A phenylalanine on a helix of the phage gp6-like head-tail connector protein from Candidatus Saccharibacteria marked the site studied here, offering a hydrophobic foothold on a surface rich in acidic residues. The binder was an antibody Fv. All structures and binding effects described here were predicted by computation, and none was measured.

Target sequence: MNREEKIIKAIHDGRDIADKILKVNTMMALQSLITEIETYSDFVNQEFGDLDEFSEDPLDKYSELTFYCYMALEEKTDHLEYYAEHPEEISQGVSNFLNYLDSRKWL

Starting design: VH: QVQLVESGPALVKPTQTLTLTCSFSGFSLLAKYLVFSWIRQPPGKALEWLALIDAKDGKSYSSSLKTRLTISKDTSKSQVVLTMTNMDPVDTATYYCARSASFRPDRLTALRLWGRGTLVTVSS VL: QPVLTQPPSASGTPGQRVTISCSGSSSNFGRSLISWYQQVPGTAPKLLIYGNDFRPSGVPDRFSGSKSATSASLAISGLQSEDEADYYCAAQDRSSSDPFVFGGGTKLTVL

Folding the sequences together gives this model.
């Protein structure tokens, strides 16, 4: 897999996960999603190396994808009952993850 | 729903050992990633990080205080315990328990959850 | 070990925009993620900003963060009287001997 293909996969899979975090409203579904996120995290950590958004290597700028993904997951997990009762509300954690994804898709 | 509660308040004499317990409540599917920290704040002064413990019993201590600090966790009791030896009046402070996460061995998230704090007074 | 330097105080009037700086002394500051905490007197700190520039749920969008290689900034727009508090930046780096480091804090007064 070449450099561009890795970026496209990381962004595509990240957006798919963000959509799932947004929609999950049961403990069982959340447990399954955590396993998917662990797989995604392993891919990102293996392919993109260390975090430094001020690095001269553009590929290093994708290493924070897992941080923002897990922050979105943590917020959803901590407030699952609230978001189950307010399905129209987009969590700030998911919004932050999507914003990070958008800022990285063209590097 | 998810809460951290420090034991105390406490009155301690100089040279005595302080023991603080942080009780945590609420189930977390992310338990294997959670990191607990102790932070203190002397009256009118800045926050000072003291110690942390992760889900794999990994521990870190403030470089300036490490010889006086011990942190442990008892997951069966949902408690994190800080011990600080040889207390002195300058150690009078509010002590906080706080929670972050470590999703990679080299990364910590911010302290999203804080206890209300407990006052520890050290006086003769 | 980064030392995080903040101005000891800042002030503004309601409706103004105020910024609070946080300067790092370590060459590794660029690798650190910066968070910001609000502490109303007599209460525990509350997370305002994580990951340099993101707000957790429940924090008004008038709070924003930014970061360069050597400094970070918290901005508060539309200043309100309830924003009067102490503000702390923090750096976290698990590979460091001190994984969490707090700045000295900034007392914000709303006139």

Numbering is sequential along each chain. Binder residues are labelled VH or VL, and unlabelled residues belong to the target. At the start, VH Thr109 and VL Leu33 lay against that phenylalanine, Phe67, while VH Arg99 and VH Arg112 formed salt bridges with Glu74.

The first step, VH L34V, shortened a CDR-H1 leucine that only grazed Glu74. The change was predicted to be tolerated, without benefit, and was not kept. Valine made no lasting target contact, suggesting a peripheral position.

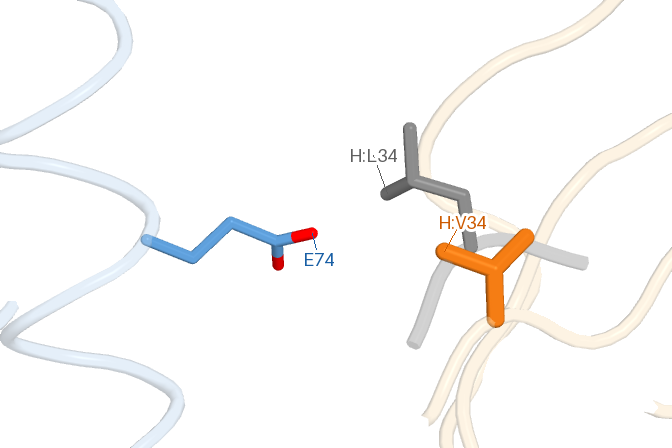
VH L34V is shown with the old side chain in gray, the new one in orange and target Glu74 in blue. Throughout, dashed lines are the polar contacts of just the one model drawn; the text follows the consensus of the predictions, so the two can differ.

VH F103Y added a hydroxyl to a CDR-H3 ring resting against Tyr70. It outperformed the starting design in silico and was carried forward. Tyrosine preserved the packing and hydrogen-bonded to Glu74, so it probably suited a spot with both aromatic and acidic neighbors.

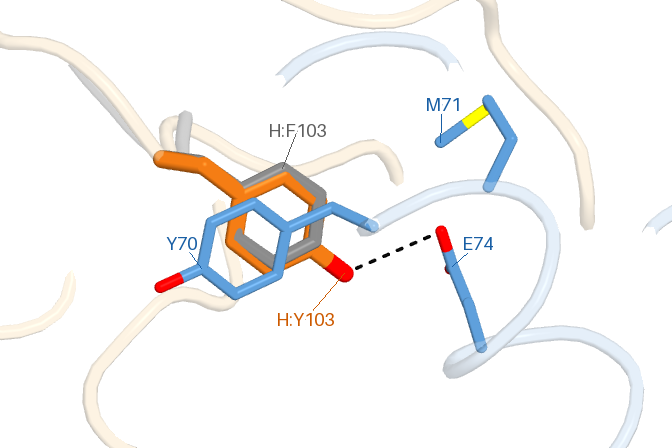
VH F103Y is shown with target Tyr70, Met71 and Glu74.

VH R107Y replaced a CDR-H3 arginine that touched Leu51 and formed a salt bridge with Glu64. The prediction was severely damaging, and the change was dropped. No reliable binding arrangement emerged, perhaps because a rigid, neutral ring could not reproduce arginine's reach and charge.

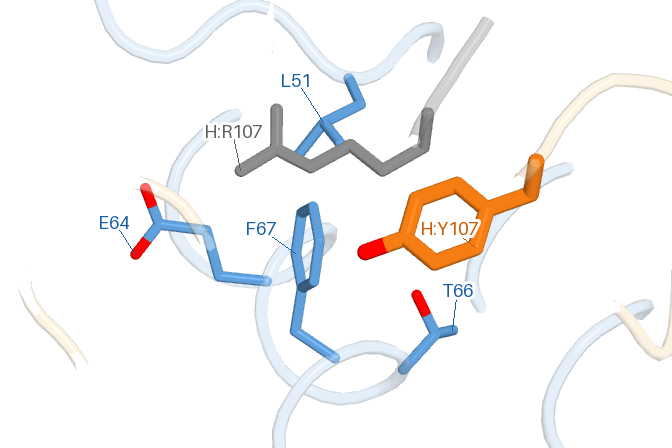
VH R107Y appears among target Leu51, Glu64, Thr66 and Phe67.

VL P56K exchanged a CDR-L2 proline that brushed Glu75 and Gln92. It underperformed the best design so far in silico and was discarded. Lysine only skimmed Gln92, and neighboring VL Ser57 lost its backbone hydrogen bond to Glu75. Proline may have held the loop in a useful shape.

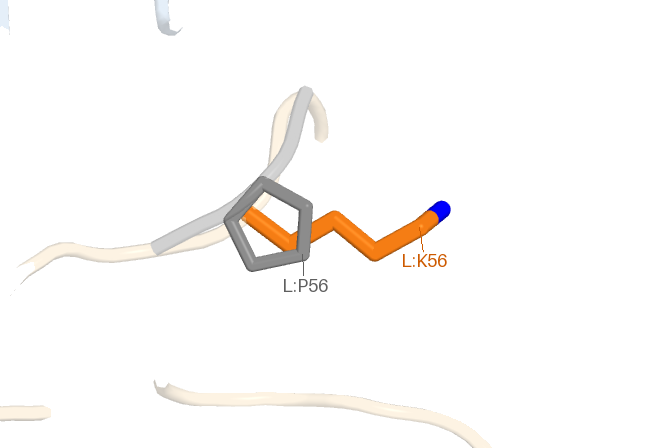
VL P56K is shown with no target residue close enough to draw.

Next door, VL R55L altered an arginine whose backbone hydrogen-bonded to Asn96. Predicted binding was essentially unchanged, so arginine stayed. Leucine preserved the bond, as might be expected of a main-chain interaction.

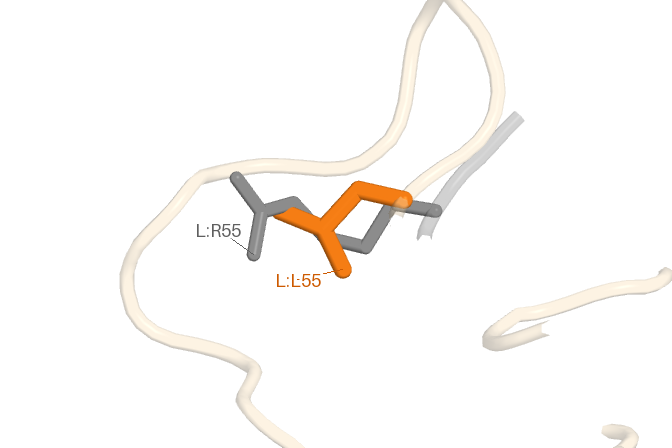
VL R55L appears with no target residue in drawing range.

VL G51Y put a large ring on a CDR-L2 glycine that lightly touched Phe67 and Tyr68. The variant underperformed badly in silico and was rejected. Tyrosine reached Leu59 and Phe67 and hydrogen-bonded to Glu64, but the binder shifted, and VL Leu33 and VL Tyr50 both left Phe67. Glycine probably allowed a close approach that the ring obstructed.

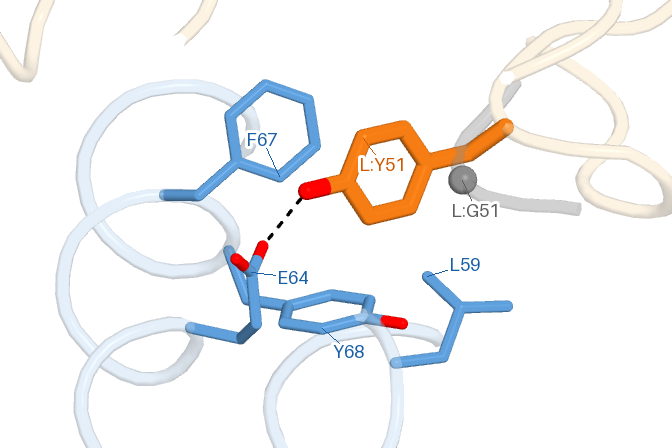
VL G51Y is shown with target Leu59, Glu64, Phe67 and Tyr68.

In CDR-H3, VH R104W replaced an arginine that lay against Asn45 and hydrogen-bonded to the Ser63 backbone. This was predicted to be highly damaging and was not retained. The complex could not be modelled with confidence, though the bulky indole may have fitted this polar patch poorly.

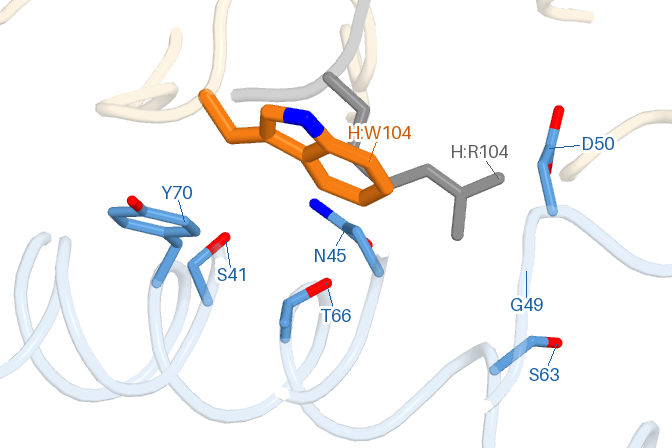
VH R104W appears with target residues including Asn45, Asp50 and Ser63.

VH F27W enlarged a CDR-H1 phenylalanine that had initially touched Met27 but lacked a stable contact in the best design so far. It came out level in silico and was left behind. Tryptophan reached Met27 while VH Tyr33 lost its packing against Glu38, possibly an even trade.

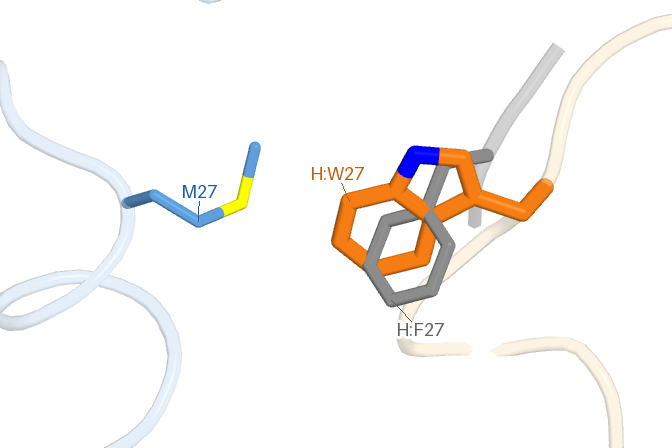
VH F27W is shown beside target Met27.

VH G58D placed an acid at a CDR-H2 glycine with no consistent target contact. The change was predicted to be neutral and was not adopted. Aspartate also found no steady partner, which probably explains the indifference.

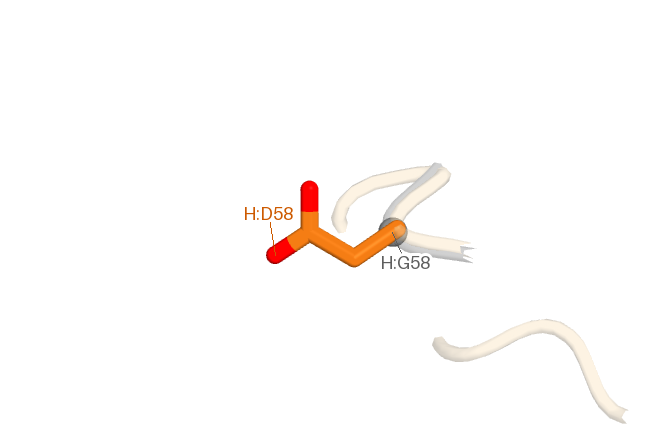
VH G58D is shown with no target residue near enough to include.

VL Y50W swapped a framework tyrosine that packed against Phe67 and Met71 and hydrogen-bonded to Asn96. It underperformed in silico, so tyrosine remained. Of those partners, tryptophan kept only Met71, suggesting that tyrosine's shape and hydroxyl mattered more than extra aromatic surface.

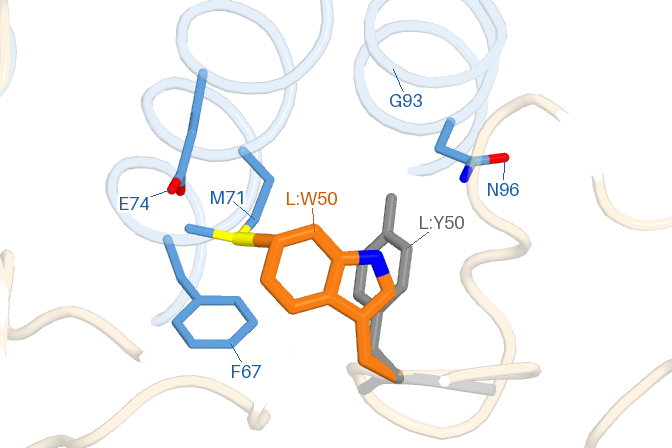
VL Y50W appears with target residues including Phe67, Met71 and Asn96.

VL R55H revisited the arginine whose backbone bonded to Asn96. Histidine was predicted to be tolerated but no better, and was not kept. It maintained the bond and added packing against Gln92, apparently of little value.

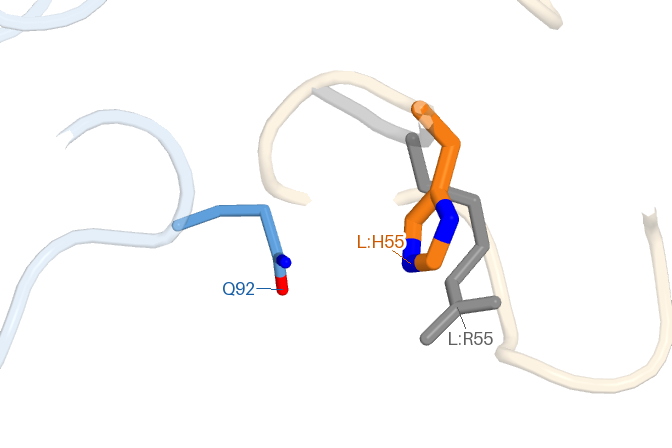
VL R55H is shown beside target Gln92.

VL R31K preserved the charge of a CDR-L1 arginine in marginal contact with Leu51 and Asp52. The computed outcome hardly moved, and arginine was retained. Lysine settled against Asp52, but VL Ser57 lost its backbone bond to Glu75, perhaps cancelling any gain.

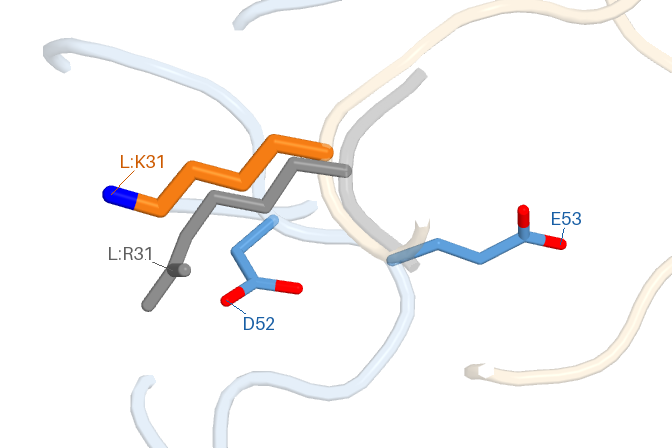
VL R31K is shown with target Asp52 and Glu53.

VH R104E reversed the charge of the arginine that contacted Asn45 and the Ser63 backbone. It was predicted to be advantageous and joined VH F103Y in the best design so far. Glutamate stayed against Asn45 without bonding to Ser63. Elsewhere, VH Tyr33 gained packing with Ile34 and VL Leu33 with Glu64, while losses included the bond from VH Tyr103 to Glu74. These contacts did not clearly explain the improvement.

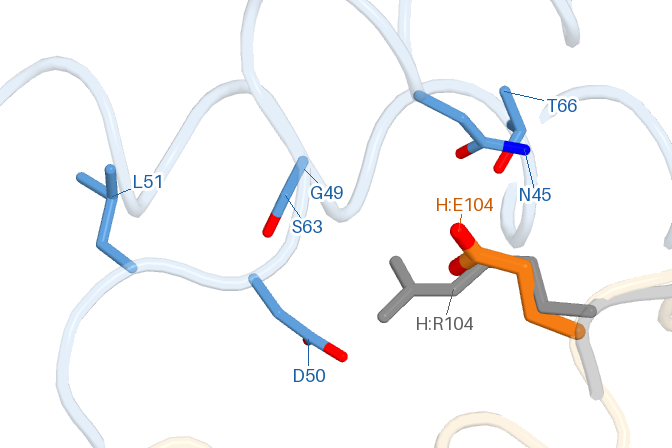
VH R104E appears with target residues including Asn45, Asp50 and Ser63.

VH A110I enlarged a CDR-H3 alanine that just reached Phe67 and Met71. In silico it underperformed by a wide margin and was dropped. Isoleucine packed against both residues, while VH Glu104 exchanged its Asn45 contact for a hydrogen bond to Ser41. The branched side chain may have strained the loop, although the contacts alone did not account for so large a penalty.

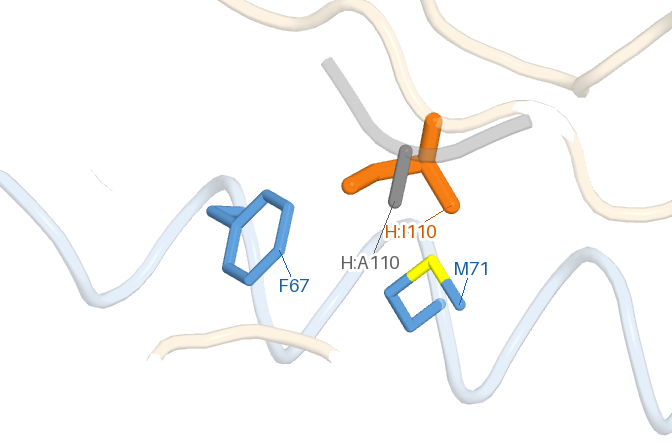
VH A110I is shown with target Phe67 and Met71.

VH T109W replaced the adjacent threonine, which by then only grazed Phe67. The variant outperformed the best design so far in silico and was kept. Tryptophan's own contact with Phe67 remained slight, but VH Arg107 gained a hydrogen bond to Asn45 and VH Leu108 met Glu64. The benefit may have come from repositioning the loop, even though VH Glu104 left Asn45 and approached the like-charged Asp42.

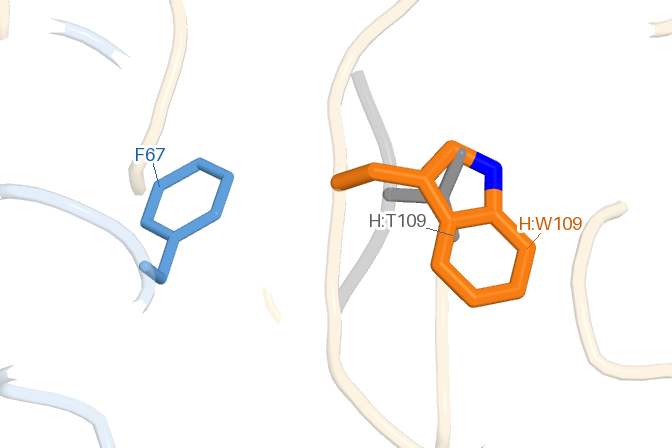
VH T109W is shown beside target Phe67.

VL R55E put an acid in place of the arginine bonded through its backbone to Asn96. It was predicted to be severely damaging and was rejected. No dependable pose was obtained. Since leucine and histidine had been tolerated, the added negative charge near an acidic target was a likelier cause than the loss of arginine.

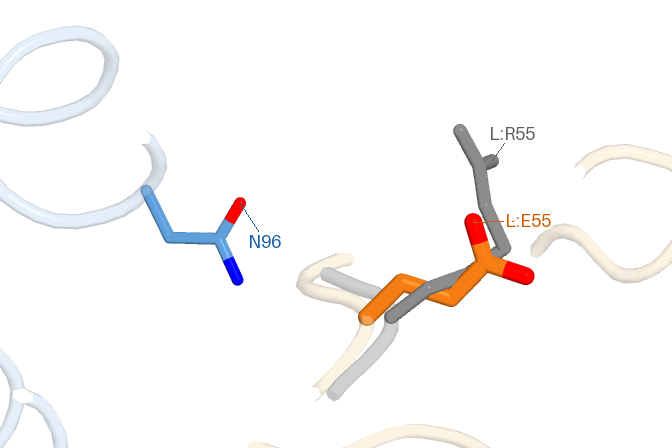
VL R55E is laid onto the earlier design's pose beside target Asn96.

The best design overall carried VH F103Y+R104E+T109W, with VL unchanged. It far outperformed the start in silico, and its interface was predicted with confidence.

Final design: VH: QVQLVESGPALVKPTQTLTLTCSFSGFSLLAKYLVFSWIRQPPGKALEWLALIDAKDGKSYSSSLKTRLTISKDTSKSQVVLTMTNMDPVDTATYYCARSASYEPDRLWALRLWGRGTLVTVSS VL: QPVLTQPPSASGTPGQRVTISCSGSSSNFGRSLISWYQQVPGTAPKLLIYGNDFRPSGVPDRFSGSKSATSASLAISGLQSEDEADYYCAAQDRSSSDPFVFGGGTKLTVL

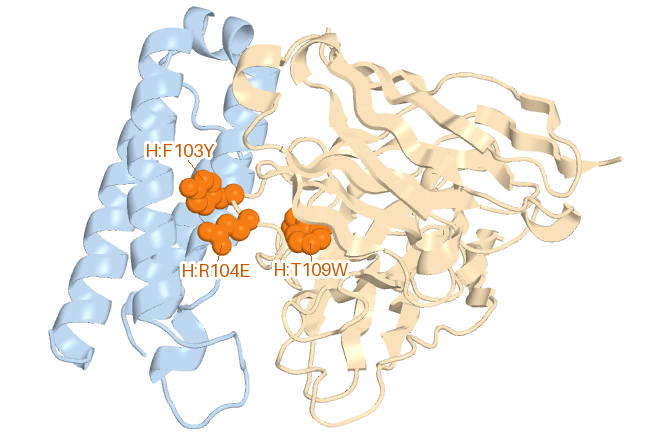
The final complex is shown with the target in pale blue, the binder in pale orange and the changed side chains as orange spheres.

The predictions favored a binder that combined close hydrophobic packing with well-placed positive charges. VH Leu108, VH Ala110, VL Leu33 and VL Tyr50 surrounded Phe67, VL Phe54 covered Tyr68 and Tyr100, and VH Leu30 and VH Tyr33 met Ile34. Arginines served the acidic patches, with VH Arg99 and VH Arg112 at Glu74 and Asp78, VL Arg31 at Asp52, and VL Arg94 at Asp50.

In CDR-H3, the models preferred tyrosine at VH 103, glutamate at VH 104, arginine at VH 107 and tryptophan at VH 109. They also favored keeping tyrosine at VL 50, proline at VL 56, and small residues at VL 51 and VH 110, where extra bulk added local contacts yet sharply worsened predicted binding. They argued against tryptophan at VH 104 and tyrosine at VH 107. Charge had to be judged position by position, since the same arginine-to-glutamate change was predicted to be advantageous at VH 104 and severely damaging at VL 55.